# Mutating a nanobody against a Pedobacter ferric uptake regulator family protein

Target, a ferric uptake regulator family protein from Pedobacter: MKNNPPMLTAFTAPISIIDYTELIKEEIIDKIRIYCRSRRMLSSEKRTSIALRLFEVKDFIHPETLWMMLKKENINVSIGCVYTNLRLMEEAGVAISRIDGNRLTLYRIR

Starting nanobody (numbered sequentially, not by an antibody scheme): QVQLQESGGGLVQPGGSLRLSCAASGTDISSRPLGWYRQAPGKERELVASILSSGKTKYAESVEGRFTISRDNVKNTLYLQMNSLKPEDTAMYYCRDFYSRSWGQGTQVTVSS

Predicted complex (target, then binder):
């Protein structure tokens, strides 16, 4: 009996993608919840929406661009709310930032 | 690189128990979401159990109440305790680190009388 897991793992993406995406989303939300509880902060659907949208981008994004994406999806948050929550997500260890060539801060899920 | 090594499989009679181990190297598993998958011949690989970095666990309906996922952060090892085994649990079992998407080589579990 010859197993070839590397070839099988390369072609299992459709089923694994659904489980992976939902597990990673749950991990992100859980980490944020734990961080906020330690800081005595209330839960927020707006914060969750920002985090999940950032996860879907899969690359570094400018906060204003993320904000415009959220507006297109009828998620009503201020630009200040987006900045505050991106900084919070970095403090919680679920996001990272970098400075681009125009000296602007960009964010990505870790 | 993250490397995963499964062990603990074997041949067991229905109703028996096995504990699978997944030794990890190249990362500290204590802060990562991990899981066990299985693949029976001719079937697609399916998620059996997962554990978040917080310790929160989830199970496939077919194994809930019979299987327990856990990790030992000192040994950097993920476990799957399998009780009340049934013939339909026969499969190759794989562990996975969901951040790196790494797979192990698998360990065979065969449940037959």
């Amino acid at each position: 009996m010859k197993n070839n897991p590397p070839m099988l793992t390369a072609f299992t993406a459709p089923i694994s993608i659904i489980d992976y995406t939902e597990l990673i989303k749950e991990e992100i939300i859980d980490k944020i919840r734990i961080y906020c509880r330690s800081r005595r902060m209330l839960s927020s659907e707006k914060r969750t929406s920002i985090a999940l949208r950032l996860f879907e981008v899969k690359d570094f994004i400018h906060p204003e661009t993320l904000w415009m994406m959220l507006k297109k999806e009828n998620i009503n948050v201020s630009i200040g709310c987006v900045y505050t929550n991106l900084r919070l997500m970095e403090e919680a260890g679920v996001a990272i930032s970098r400075i681009d060539g125009n000296r602007l801060t960009l964010y990505r899920i870790r | 690189q993250v490397q995963l090594q499964e062990s603990g499989g074997g041949l067991v009679q229905p109703g028996g128990s096995l504990r699978l181990s997944c030794a990890a190297s190249g990362t500290d598993i204590s802060s990562r979401p991990l899981g066990w998958y299985r693949q029976a011949p001719g079937k697609e690989r399916e998620l059996v159990a997962s554990i978040l970095s917080s310790g929160k666990t989830k199970y496939a309906e077919s194994v809930e109440g019979r299987f327990t996922i856990s990790r030992d952060n000192v040994k950097n090892t993920l476990y799957l305790q399998m009780n009340s085994l049934k013939p339909e649990d026969t499969a190759m079992y794989y562990c996975r680190d969901f951040y790196s998407r790494s797979w192990g080589q698998g360990t065979q579990v065969t449940v037959s009388s």

All structures and binding effects here were computed, and none was measured.

## Trial 1: S31W, L52R

Flagging S31W with L52R: predicted binding was far looser than for the starting design, which remained the running best. In CDR2, binder L52 had rested against target L23, E26, E27 and D30, while S31 in CDR1 had grazed target E27 and K31. The variant had no reliable pose. Arginine might seem suited to those acids, but the site may have needed leucine's nonpolar surface. The bulky tryptophan was also a suspect.

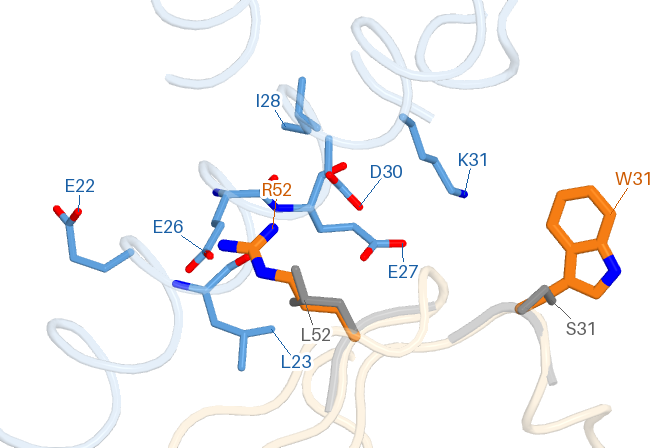
L52R and S31W overlaid on the earlier pose, with old side chains gray, new ones orange, and target residues including L23, E27, D30 and K31 blue. In every panel, a dashed line is a polar contact in that particular model; the discussion ignores those that don't recur across predictions.

## Trial 2: S53T, K58N, R96K, Y99F

What this variant did to predicted binding was reduce it sharply. Binder S53 had hydrogen-bonded to target E27, binder K58 had formed a salt bridge with target E26, and binder Y99 had leaned on target I24. R96 in CDR3 had no steady partner. Losing the salt bridge was a plausible cost, but without a dependable pose I couldn't separate the mutations.

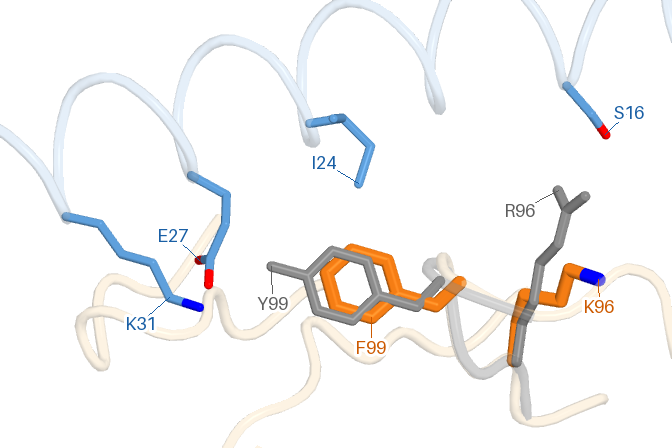
Y99F and R96K overlaid on the earlier pose, with target S16, I24, E27 and K31.

## Trial 3: L52A, S53V, F98L, Y99T

When these mutations went into the binder, modelled affinity fell steeply, and no convincing complex emerged. They shortened binder L52 and removed the CDR3 rings that had covered target Y20, L23 and I24. Valine also lacked the hydroxyl that binder S53 had offered target E27, so both packing and hydrogen bonding probably suffered.

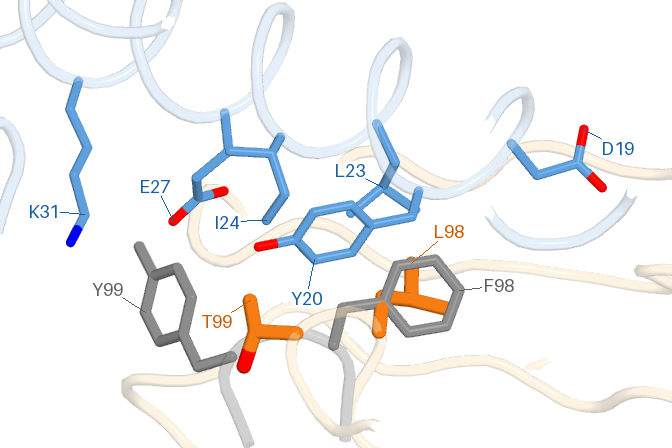
F98L and Y99T overlaid on the earlier pose, near target Y20, L23 and I24.

## Trial 4: F98Y

Predicted binding after F98Y: about unchanged, so the mutation was not kept. Either ring at this CDR3 position lay against target Y20 and L23, although the pose moved and binder L52 lost contact with target E26. The added hydroxyl seemed tolerated, with no evident benefit.

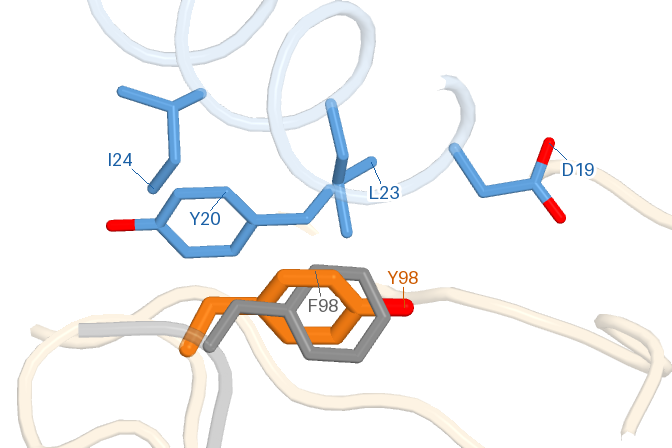
F98Y with target D19, Y20, L23 and I24.

## Trial 5: S31A, S54D, K56S, Y99K

This set was flagged as probably far looser than the running best, and its computed pose was unreliable. Target D30 had taken a hydrogen bond from binder S54 and a salt bridge from binder K56. The mutations removed that positive charge and put a negative one nearby, which could have caused repulsion. The binder also lost its Y99 ring against target I24, and the hydroxyl of its peripheral S31.

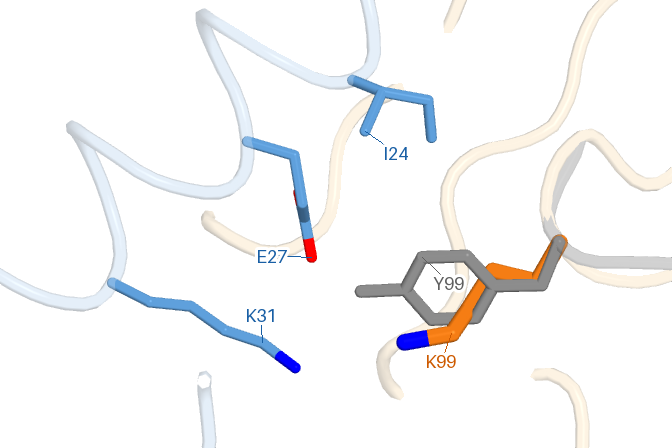
Y99K overlaid on the earlier pose, with target I24, E27 and K31.

## Trial 6: P33A, R101G

What P33A with R101G did to expected binding was weaken it greatly. P33 in CDR1 had sat against target L23 and E27, and R101 in CDR3 against target Y20. Both replacements offered less surface and more backbone freedom, and the variant could not be placed with confidence.

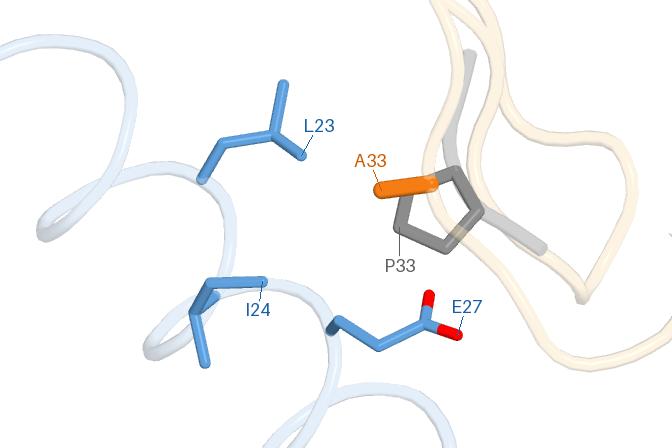
P33A with target L23, I24 and E27.

## Trial 7: R101G

When R101G went in alone, predicted affinity roughly held, and the starting design stayed the running best. The pose shifted and glycine gave up the contact with target Y20, which was apparently dispensable. That pointed to P33A as the damaging half of the previous pair, at least alongside R101G.

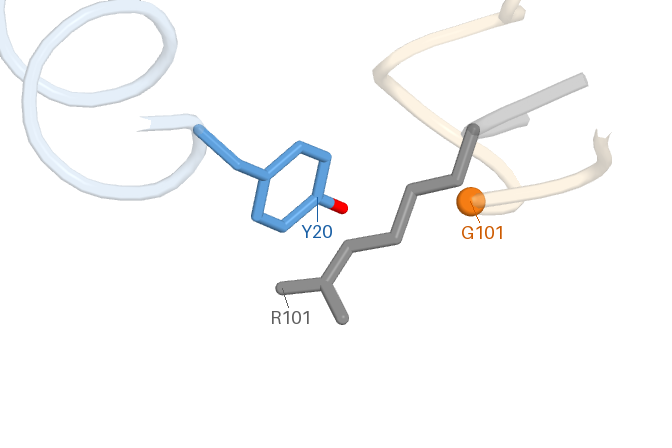
R101G with target Y20.

## Trial 8: P33L, S50G, F98Y, R101G

Computed binding after these mutations: improved, and all four were carried forward. Binder L33 kept proline's contacts with target L23 and E27 and also reached I24. Binder Y98 now lay on target Y20 and I24, binder G50 only skimmed target L23 as serine had, and binder G101 had no steady partner.

In the shifted pose, binder K58 met target L23 and binder R96 met target Y20, while binder Y99 left target I24. Since F98Y and R101G had each been neutral, leucine's larger hydrophobic surface was an appealing explanation, but S50G or the combination could also have mattered.

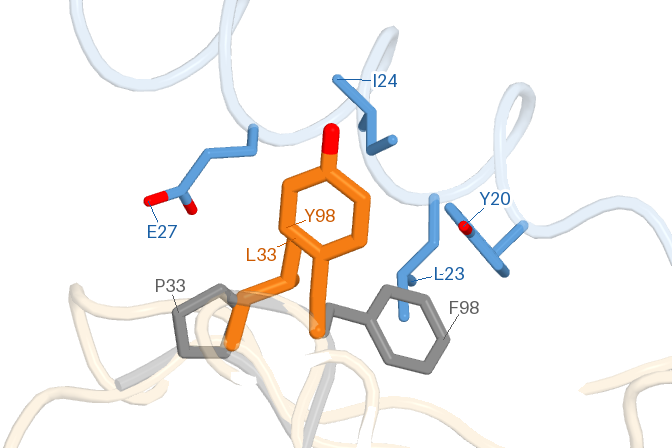
F98Y and P33L with target Y20, L23, I24 and E27, the old binder overlaid on the new pose.

## Trial 9: L33A, L52A

Flagging L33A with L52A: predicted to bind far more loosely than the new running best. Both binder leucines had pressed on target L23 and E27, with the first also reaching I24 and the second D30. Alanines presumably left too little surface against that helix, and no trustworthy pose remained.

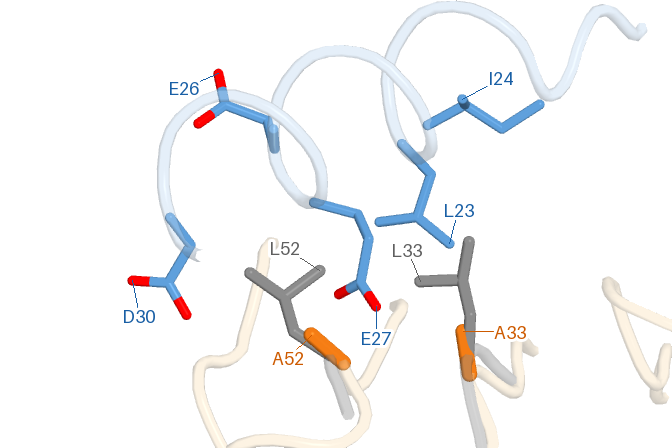
L52A and L33A overlaid on the earlier pose, near target L23, I24, E27 and D30.

## Trial 10: L33V, L52G

What this pair did to modelled binding was cut it severely, leaving the pose uncertain. Valine kept binder position 33 hydrophobic but shortened its reach, and glycine removed the side chain at 52. Lost packing around target L23 and E27 was again the likely cause.

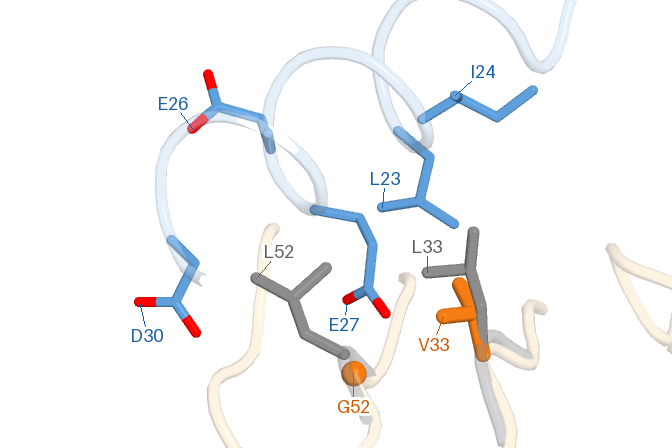
L33V and L52G overlaid on the earlier pose, near target L23, I24, E27 and D30.

## Trial 11: L33A, S53Y, K56N, R96P

With these mutations in the binder, predicted affinity fell, though a shifted pose survived. Binder A33 held target L23 and E27 but lost I24. Binder Y53 kept the backbone hydrogen bond to target E27 and leaned on target K31, but serine's side-chain bond was gone.

Binder N56 brushed target D30, where lysine had sat near the like-charged target R33. Binder P96 still touched target Y20, now joined by framework Y37. The new contacts apparently did not repay the losses.

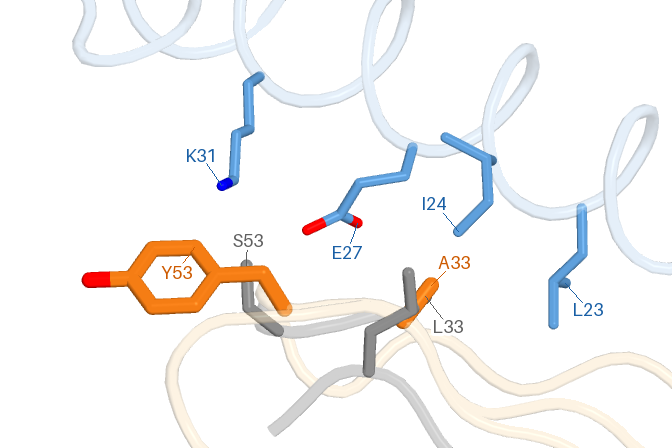
L33A and S53Y with target L23, I24, E27 and K31.

## Trial 12: L52K

Expected binding after L52K: greatly reduced, with no credible pose. This trial isolated binder L52, which had contacted target L23, E27 and D30. Despite the acidic neighbours, lysine was no substitute. I inferred that the site favored a branched hydrocarbon against target L23 and the carbon stems of those acids.

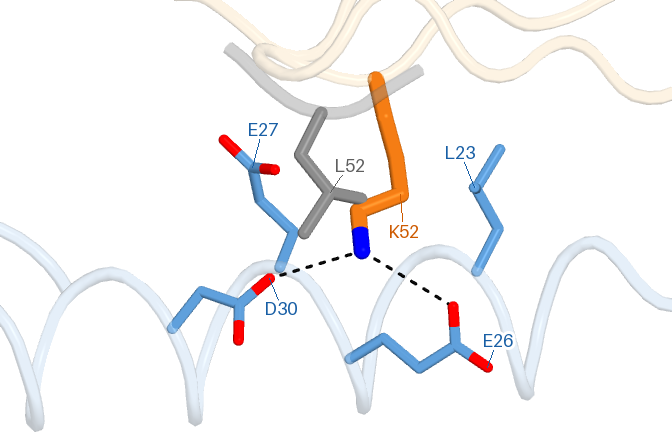
L52K with target L23, E26, E27 and D30.

## Trial 13: G50I, L52T, K58R, R96E

This combination was flagged as far looser than the running best in the prediction, and its placement was unresolved. The binder lost L52 again and gained bulk at position 50, beside target L23. K58R kept the charge that had paired with target E26, while R96E reversed the charge beside target Y20. Losing leucine fitted the earlier pattern, though any of the four could have contributed.

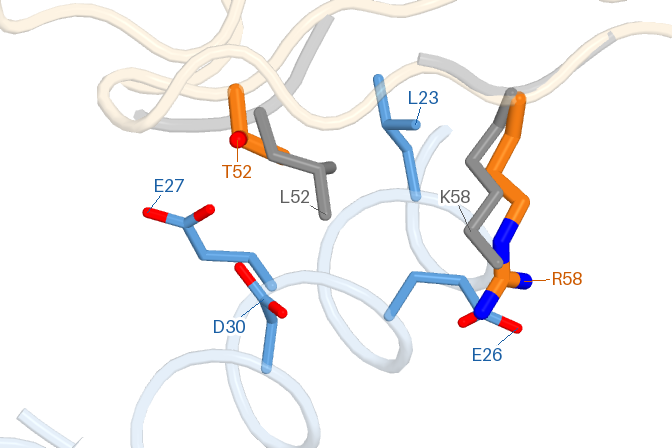
K58R and L52T overlaid on the earlier pose, with target L23, E26, E27 and D30.

## Trial 14: R32N, R96W

What R32N with R96W did to predicted binding was improve it, and both joined the running best. Binder W96 met target Y20 as arginine had, but with a broad aromatic face. N32 in CDR1 grazed target E27, where arginine had made no steady contact.

The pose moved, adding a backbone hydrogen bond between binder S31 and target K31, a salt bridge between binder K56 and target E26, and contact between binder Y99 and target E27. Binder L33, L52 and K58 lost packing against target I24, D30 and E26, respectively. Ring-to-ring packing may have helped, but neither mutation was tested alone.

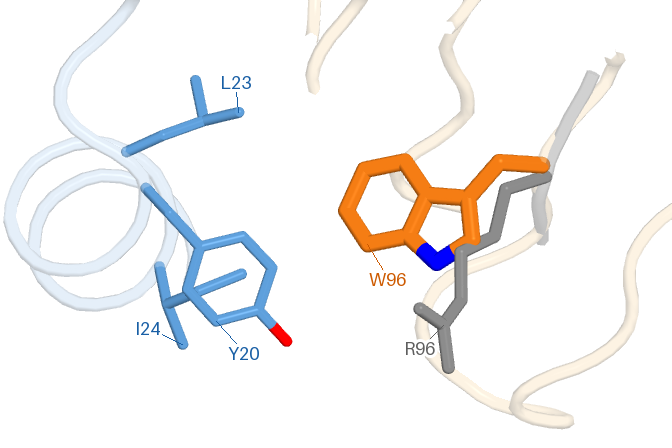
R96W with target Y20, L23 and I24, the old binder overlaid on the new pose.

## Trial 15: G50A

When G50A went into the binder, computed affinity rose, and the mutation was kept. Glycine at this CDR2 position had only skimmed target I18, whereas alanine settled against target L23. The added methyl probably filled a small hydrophobic gap, and may also have steadied the backbone.

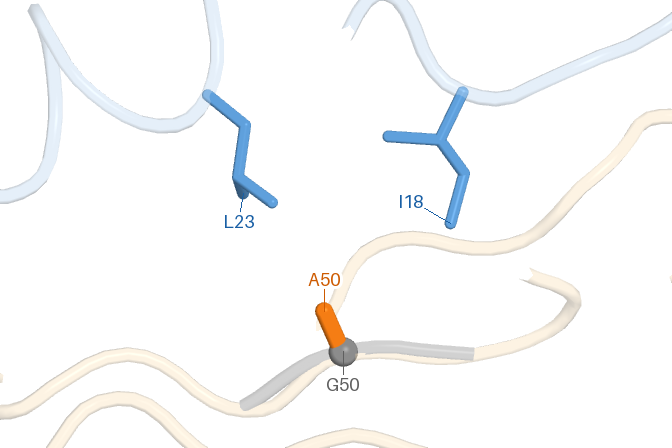
G50A with target I18 and L23, the old binder overlaid on the new pose.

## Trial 16: L33Q, W96Y

Modelled binding after L33Q with W96Y: much reduced, without a dependable pose. Glutamine put a polar amide where binder L33 had covered target L23 and E27, and tyrosine offered target Y20 a smaller ring than binder W96 had. Either could have weakened the nonpolar packing.

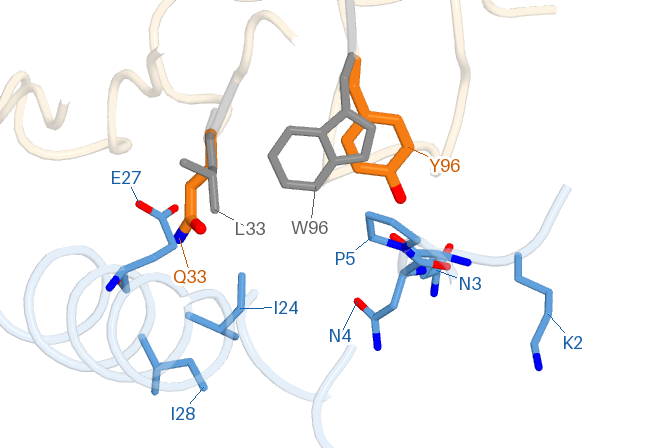
L33Q and W96Y overlaid on the earlier pose, with target residues including P5, I24 and E27.

## Trial 17: S53K

Flagging S53K: expected to bind far more loosely than the running best. Binder S53 had hydrogen-bonded to target E27 through backbone and side chain, and lysine gave no reliable pose despite its complementary charge. A short hydroxyl seemed to suit that geometry. Size alone was an incomplete explanation, since tyrosine here had kept a pose in trial 11, on a different background.

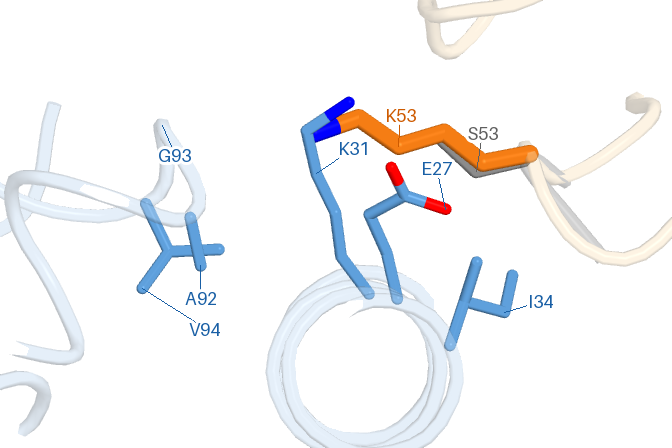
S53K overlaid on the earlier pose, with target residues including E27, K31 and I34.

## Trial 18: S54T, Y99F

What S54T with Y99F did to computed binding was reduce it. Binder T54 still touched target D30, and binder F99 still lay against target E27, K31 and R110, but their hydrogen bonds to D30 and E27 disappeared. Those bonds probably mattered more than the accompanying relief of like charges between binder K56 and target R33.

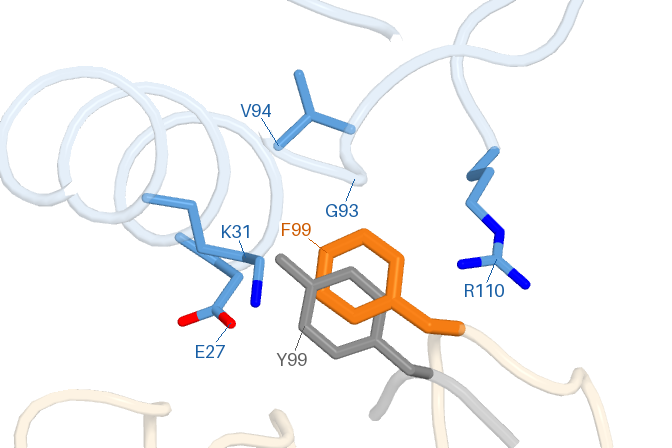
Y99F with target E27, K31, G93, V94 and R110.

## Trial 19: S54W, Y98F

When S54W and Y98F went in, predicted affinity dropped sharply. Binder position 54 traded its hydrogen bond and packing with target D30 for contact with target I34. Binder F98 touched target Y20 and I24 but lacked tyrosine's hydrogen bond to the target R110 backbone.

As the pose shifted, binder W96 gained target L8 and binder K56 left target R33, while binder S31 lost its bond to target K31 and binder Y99 its packing against target E27. Extra hydrophobic contact apparently could not replace the polar anchors.

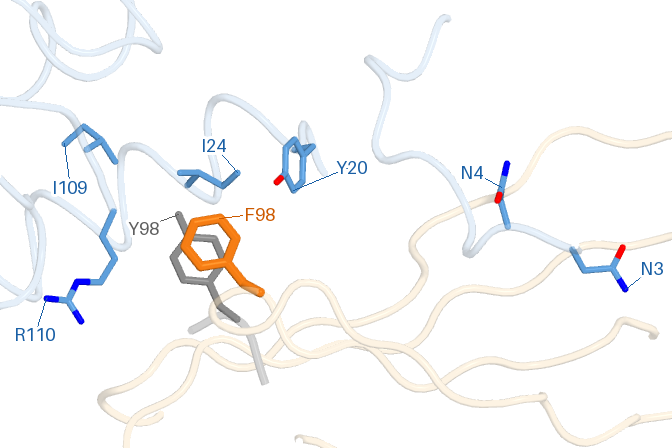
Y98F with target residues including Y20, I24 and R110.

## The final design

The overall best came from trial 15 and carried R32N, P33L, S50A, R96W, F98Y and R101G. It was predicted to bind far better than the start, with moderate confidence in the modelled interface.

Final sequence: QVQLQESGGGLVQPGGSLRLSCAASGTDISSNLLGWYRQAPGKERELVAAILSSGKTKYAESVEGRFTISRDNVKNTLYLQMNSLKPEDTAMYYCWDYYSGSWGQGTQVTVSS

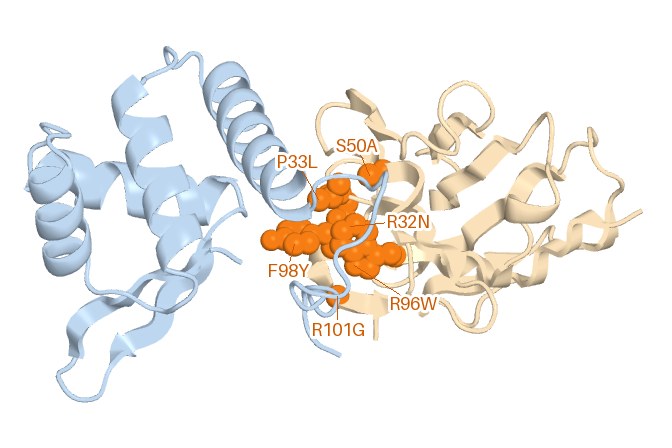
The whole final complex, with the target pale blue, the binder pale orange and side chains that differ from the start as orange spheres.

## What this target wants from a binder

The predictions favored nonpolar cover around target L23, supplied by leucines at binder positions 33 and 52 and alanine at 50. Single mutations supported L52 and A50, while the case for L33 rested on combinations. In CDR3 they favored aromatics: W96 on target Y20, Y98 on target I24 and bonded to the target R110 backbone, and Y99 across target E27, K31 and R110. The Y98 hydroxyl had been neutral in the starting design, so its value may depend on the pose. Binder position 101 needed no side chain.

Along the acidic side of the target helix, the models preferred serines at binder 53 and 54, bonded to target E27 and D30, and retained lysines at binder 56 and 58, paired with target E26 and, for 56, D30.

They disfavored lysine at binder 52 or 53, however inviting the nearby acids looked, along with combinations that shrank the leucines, made them polar, or sacrificed the hydrogen bonds to target E27 and D30.